Side-chain changes in a nanobody against a MobA-like NTP transferase protein

The target was a MobA-like NTP transferase domain-containing protein from Methanothermobacter, possibly a single domain of it. Its site was a stretch of helix and loop near the C-terminus, with hydrophobic side chains lying among acidic ones.

Target sequence: MGNMISAVVAAAGRGSRMMRDMAELGLEPVHKLLLPLNGVTVIEATVKAVLSAGVDECIVVTGHRAGEVEEALSGMDVRVVRNDPVDVPLSASLLRGVRAAGGDIILCAAGDQPAVSPATLRRIAEHADGSTVSILARGESGWLDNARGIGMPLAAGADLLRDYLPLGDGNINPLLWMMLEDGVRLYGVEASRPIELVNINHYSDYLRIRDHFLRTNADGN

Starting nanobody: EVQLVESGGGLVQPGGSLTLSCAASGFTSSPKMMAWYRQAPGKKRELVAGVFGSGITYYMDSVKGRFTISRDNAKNSVYLQMNSLRAEDTAVYYCAARAKESSRRVRTYWGQGTLVTVSS

Backbone model:
Amino acid sequence: MGNMISAVVAAAGRGSRMMRDMAELGLEPVHKLLLPLNGVTVIEATVKAVLSAGVDECIVVTGHRAGEVEEALSGMDVRVVRNDPVDVPLSASLLRGVRAAGGDIILCAAGDQPAVSPATLRRIAEHADGSTVSILARGESGWLDNARGIGMPLAAGADLLRDYLPLGDGNINPLLWMMLEDGVRLYGVEASRPIELVNINHYSDYLRIRDHFLRTNADGN
Amino acid sequence: EVQLVESGGGLVQPGGSLTLSCAASGFTSSPKMMAWYRQAPGKKRELVAGVFGSGITYYMDSVKGRFTISRDNAKNSVYLQMNSLRAEDTAVYYCAARAKESSRRVRTYWGQGTLVTVSS
């Protein structure tokens, strides 16, 4: 039988690089998760993809600009958990979501990765168990002997994440190296398309993602 | 019993250097990883640098290029060379070691901490 799967979406960050880029371009700064993608926001597109992956629940962890992010998610089938205090490292934000989750397997996703398809997310979740972390590959796929350059999205057993996330900081990559050294296995799921590997950190990243969404939904008025 | 004892903390001016040392004893086998964490007042403990059994090293972004971690496996000791110190490096620094407690269980052991103060 399949395990219960809870998604935890990290949506608590400041988005400082995007805000700086927009200010330098003379644009009114907007939080990156609230930028438009053909009729919805970045965060809505990300959460929609996560929900379409067939998870049993979706928890969104908010922090900086929590009210605006939560408003964008209004009406979607999610639970919101707000960081208090707001300014915590990514690992602490994810841990808060994991502790609120009821699933045996946790799918961790960044709120700024709207181009990762539901099929890819489902494959990531399917390869995880209590001693295996399944992760979007950024090089070789299959069983990995290193954690070079990888992070989110990923899926792992809830107990595994509760054990390691307290040891982390704003970068979860060192946790993946700790896991390898401790005998946890890493499985790399191949991206279906290169655009799935793009995080939205800079305005140029947003333009790439926006162009992708426009092309795939050309008559999506 | 497992013990981690840090030394080398103190007061230093900005731009200065310190070397932290950590002597580990009581392990039945070599730790899988040794690391330095730090905790500034009002902040959560954060991973500063680590050296894994494979020899891979990790550094948090703000210390990369300024700090160097090294390990003496014969002595189960870990060192943190801290150069170009800044006021934001002020914290209590903790030695940590990850080692097997049983055939299937890995545990993180912590030292008591050594204070580093960077002030003019």

All structures and binding outcomes were computed predictions, not measurements. Numbering is sequential along each chain and follows no antibody scheme. Each candidate was made from the best design so far, called the template, and compared with it.

The first candidate changed CDR2 tyrosine 58 to methionine. The tyrosine had hydrogen-bonded to target Asp169 and rested against Pro174. For this variant, the predicted strength of binding shrank sharply. It could not be placed reliably on the target, plausibly because methionine supplied neither a ring nor a hydrogen-bond donor.

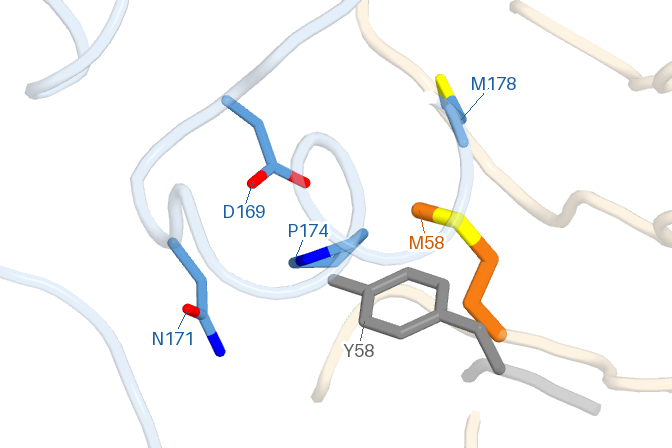
Tyrosine 58 to methionine, with the old side chain gray, the new one orange, and target residues including Asp169 and Pro174 blue. In every panel, a dashed line is a polar contact in that particular model; the text counts only contacts that most of the models share.

CDR2 phenylalanine 52, which lay against target Trp177, Met178 and Glu181, was changed to histidine. This binder was predicted to bind much less tightly. No dependable arrangement emerged, suggesting that a smaller, more polar ring covered this largely hydrophobic patch poorly.

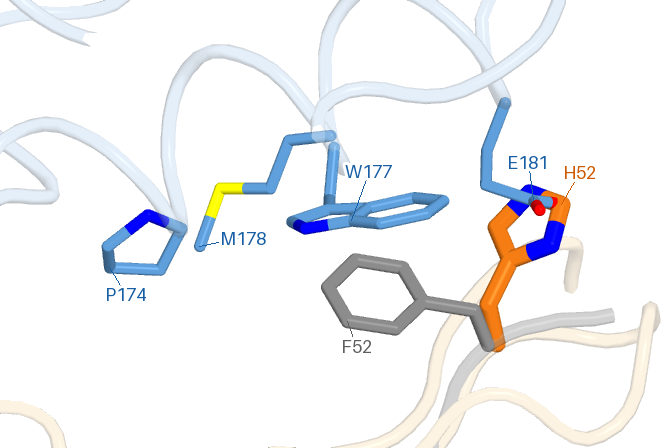
Phenylalanine 52 to histidine, overlaid on the template's pose beside target Pro174, Trp177, Met178 and Glu181.

Changing tyrosine 58 to phenylalanine again altered the partner of target Asp169 and Pro174. In the prediction, the variant performed far worse than the template, and its placement was uncertain. Only the hydroxyl had been removed, so the hydrogen bond to Asp169 was probably important.

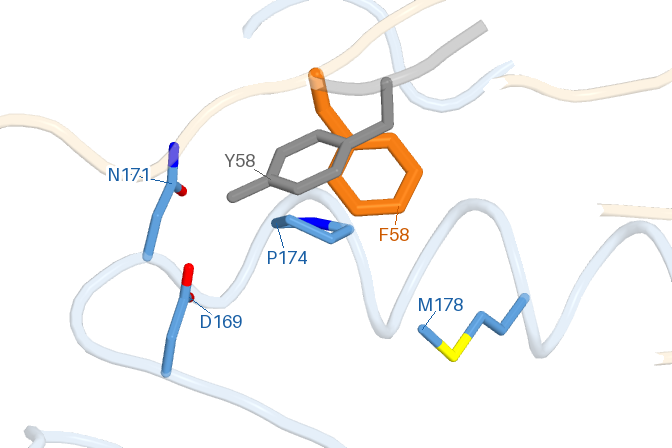
Tyrosine 58 to phenylalanine, with target Asp169, Asn171, Pro174 and Met178.

Next came isoleucine 56 to tyrosine, at a CDR2 position touching target Trp177. The target was expected to be bound better than by the template, and the change was kept. Tyr56 still met Trp177, while the backbone of binder Ser54 gained a hydrogen bond to target Glu181. A flat aromatic ring may have suited the tryptophan better than a branched chain did.

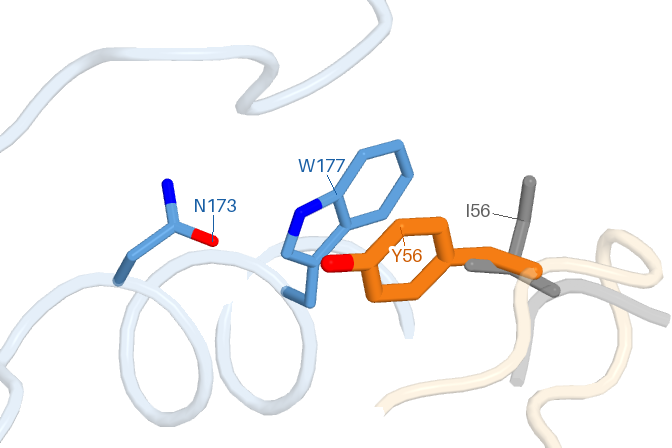
Isoleucine 56 to tyrosine, with target Asn173 and Trp177.

In CDR1, methionine 33, which leaned on target Met178, was changed to phenylalanine. The computed strength of binding grew, and this candidate became the template. Phe33 retained that contact, and binder Arg98 and Thr108 now reached target Leu167. The rigid ring may have fitted Met178 more snugly and helped CDR3 settle nearby.

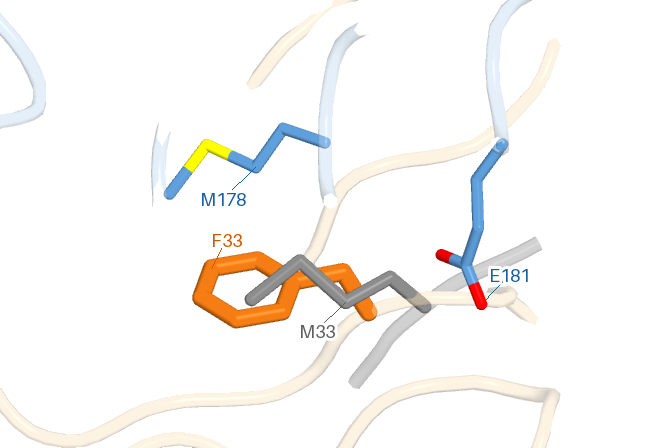
Methionine 33 to phenylalanine, with target Met178 and Glu181.

One candidate combined glycine 53 to alanine with tyrosine 56 to serine, both in CDR2. The glycine backbone had hydrogen-bonded to target Glu181, and the tyrosine had covered Trp177. This binder was expected to hold the target far less tightly. Its position was unresolved. The added methyl might have crowded the loop, or serine might have left Trp177 exposed, but the effects could not be separated.

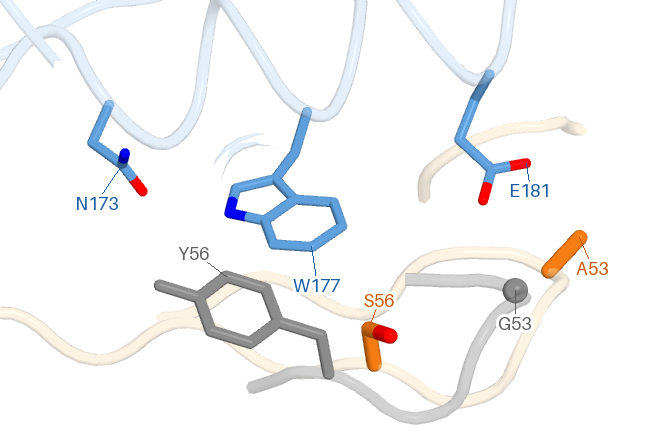
Glycine 53 to alanine and tyrosine 56 to serine, with target Asn173, Trp177 and Glu181.

In CDR3, arginine 98 to tyrosine was paired with threonine 108 to asparagine. Both old residues had touched target Leu167, and the arginine had formed a salt bridge with Asp182. As modelled, the variant performed much worse than the template. It had no trustworthy binding geometry. Loss of the charge pair was a plausible cause, though either change could have contributed.

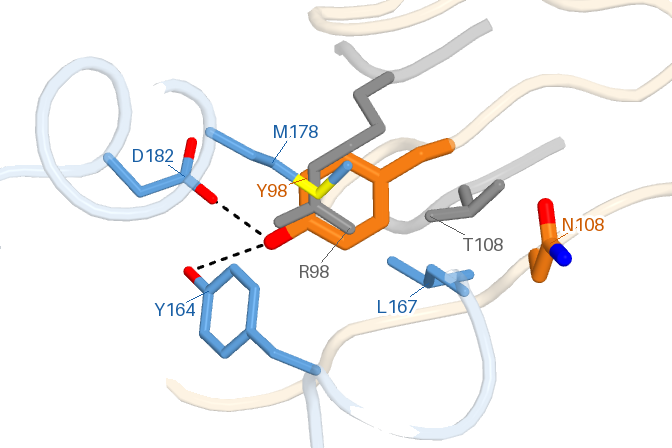
Arginine 98 to tyrosine and threonine 108 to asparagine, with target Tyr164, Leu167, Met178 and Asp182.

Threonine 57 to isoleucine altered a CDR2 residue with no consistent target contact. The target was predicted to be bound better than by the template, so the change was carried forward. Ile57 made no lasting contact either, leaving the gain unexplained by the interface.

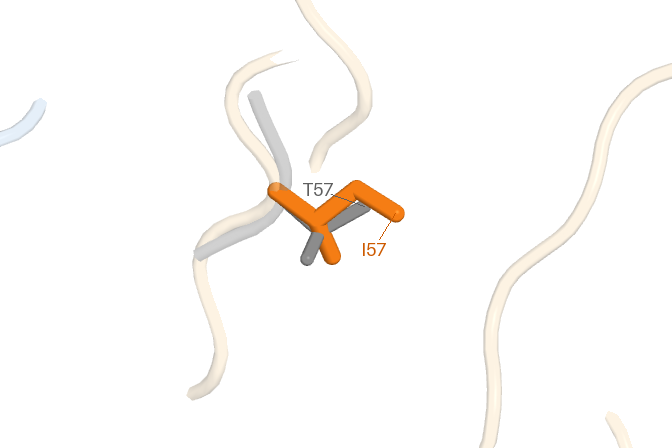
Threonine 57 to isoleucine, with no target residue near enough to be drawn.

Glycine 53 to leucine came together with tyrosine 56 to glutamate. The glycine backbone had bonded to target Glu181, while the tyrosine lay on Trp177 and by now also hydrogen-bonded to Asn173. The predicted strength of binding fell steeply. Leu53 only grazed Glu181, and binder Ser54 lost its bond to that residue, although binder Lys32 gained one to its backbone. Glu56 stayed against Trp177 and formed a salt bridge with target Arg148. These additions apparently could not make up for the lost backbone bonds, the lost ring, or both.

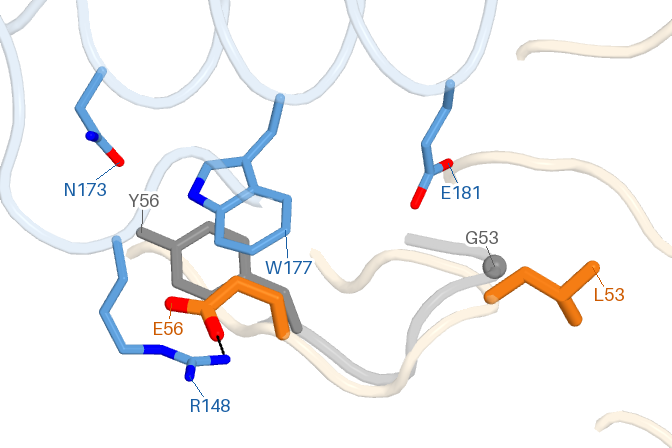
Glycine 53 to leucine and tyrosine 56 to glutamate, with target Arg148, Asn173, Trp177 and Glu181.

Phenylalanine 52 to lysine replaced a ring that now contacted target Pro174, Trp177, Met178 and Glu181. This binder was predicted to bind far less tightly. No reliable complex was obtained. A flexible, charged chain was probably a poor match for the hydrophobic patch, even with Glu181 nearby.

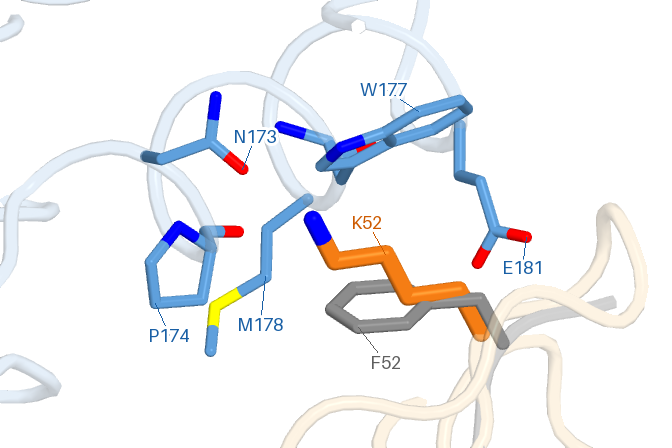
Phenylalanine 52 to lysine, overlaid on the template's pose near target Pro174, Trp177, Met178 and Glu181.

Another candidate changed phenylalanine 52 to proline, starting from the same contacts. The variant performed far worse than the template in the prediction. Pro52 touched only target Glu181. Binder Tyr56 also lost its bond to target Asn173, and binder Tyr58 and Lys44 parted from target Asn171 and Ala92 respectively, while binder Lys32 gained contact with Glu181. Proline was probably too short to span the patch and may have distorted the backbone.

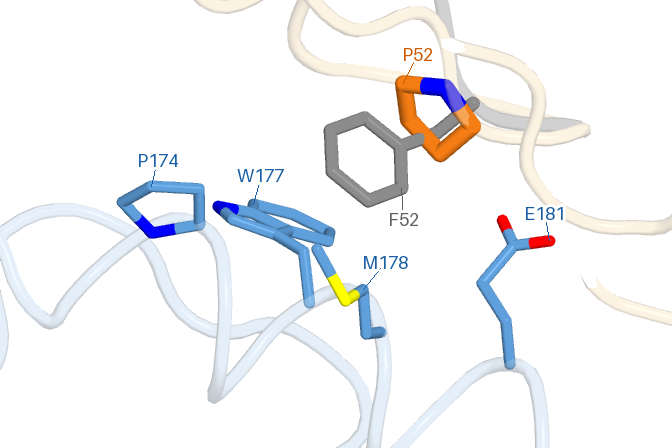
Phenylalanine 52 to proline, with target Pro174, Trp177, Met178 and Glu181.

Phenylalanine 52 to tyrosine was combined with tyrosine 58 to histidine. The phenylalanine had occupied that same patch, while the tyrosine had bonded to target Asp169 and touched Asn171 and Pro174. The target was expected to be bound better than by the template, and both changes were adopted. Tyr52 hydrogen-bonded to the Pro174 backbone while still covering Trp177, Met178 and Glu181. His58 preserved the Asp169 bond and the Pro174 contact.

Elsewhere, binder Leu47 left target Pro174 for Gly168, making a backbone-to-backbone hydrogen bond, and binder Lys32 met Glu181. Binder Lys44 lost target Ala92, and binder Tyr56 lost its Asn173 bond. The pair may have helped by adding backbone bonds while preserving both rings, but neither change could be credited alone.

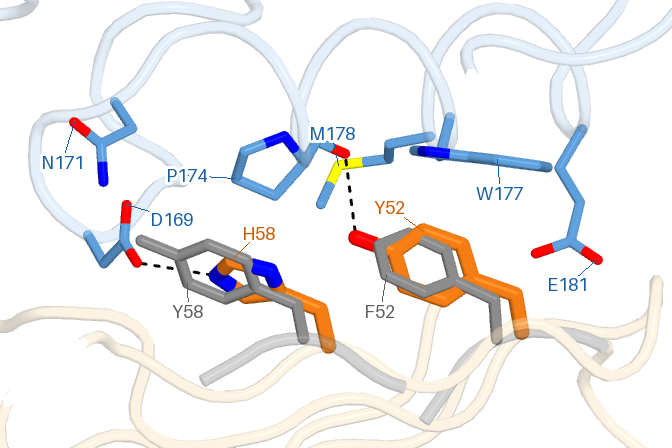
Phenylalanine 52 to tyrosine and tyrosine 58 to histidine, with target residues including Asp169, Pro174 and Trp177.

Arginine 98, then lying against target Met178 and salt-bridged to Asp182, was changed to asparagine. The computed strength of binding shrank greatly. The variant's orientation was uncertain. A short, neutral side chain could not reproduce the salt bridge, which suggested that charge and reach mattered here.

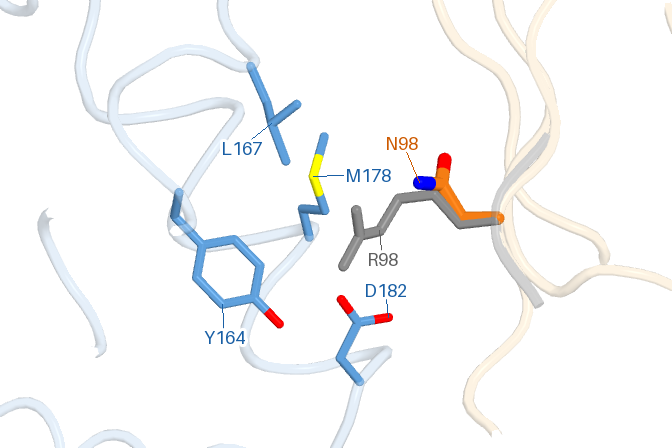
Arginine 98 to asparagine, overlaid on the template's pose with target Tyr164, Leu167, Met178 and Asp182.

Tyrosine 56 to glutamate was then made alone, replacing the ring beside target Trp177. This binder was predicted to bind much less tightly. Glu56 still touched Trp177, but binder Leu47 gave up its contact and bond with target Gly168 and returned to Pro174. Binder Met60 lost target Asp169, and binder Lys44 regained Ala92. Glutamate probably offered the tryptophan too little nonpolar surface, and its charge may have suited the acidic site poorly.

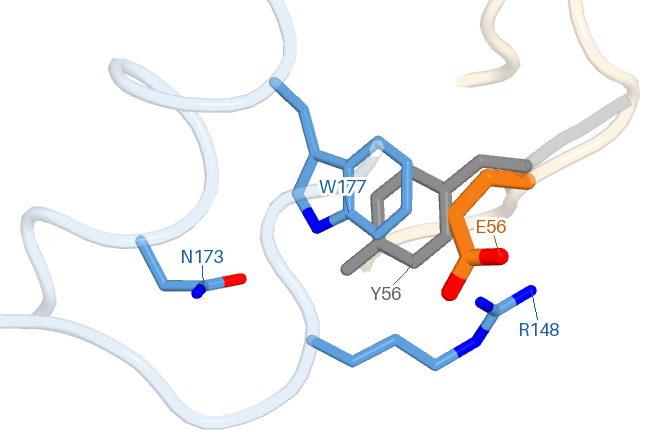
Tyrosine 56 to glutamate, with target Arg148, Asn173 and Trp177.

The best design overall carried methionine 33 to phenylalanine, phenylalanine 52 to tyrosine, isoleucine 56 to tyrosine, threonine 57 to isoleucine and tyrosine 58 to histidine. Its predicted binding was far better than the starting nanobody's, and its interface was modelled with confidence.

Final nanobody: EVQLVESGGGLVQPGGSLTLSCAASGFTSSPKFMAWYRQAPGKKRELVAGVYGSGYIHYMDSVKGRFTISRDNAKNSVYLQMNSLRAEDTAVYYCAARAKESSRRVRTYWGQGTLVTVSS

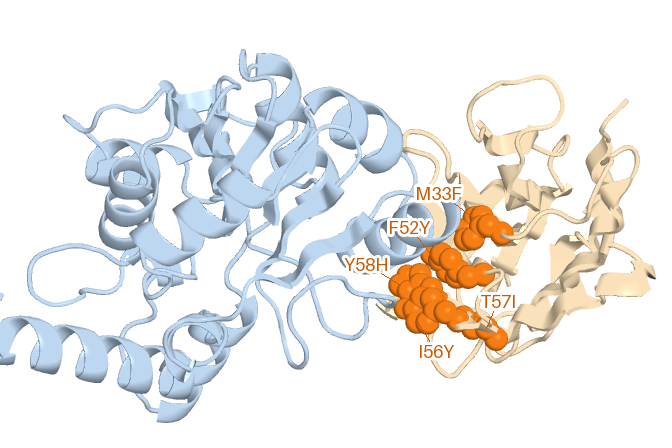
The final complex, with the target pale blue, the binder pale orange and side chains that differ from the start as orange spheres.

The predictions favored aromatic binder residues over the target's Pro174, Trp177 and Met178: phenylalanine at 33, tyrosine at 56, and a six-membered ring at 52, best as tyrosine alongside His58. Position 58 appeared to need a ring able to hydrogen-bond to target Asp169, and position 98 a long, positive side chain for target Asp182. Isoleucine was preferred at 57 for reasons that remained unclear.

The favored interface also had the binder's Gly53 and Ser54 backbones bonded to target Glu181. Framework Tyr37 and Leu47 held the target backbone at Leu167 and Gly168, and binder Arg105 paired with target Asp163, though these three binder positions were never varied. The predictions argued against histidine, lysine or proline at 52, glutamate at 56, losing the donor at 58 and removing the charge at 98. Larger residues at 53, serine at 56 and asparagine at 108 also warranted caution, but appeared only in paired changes.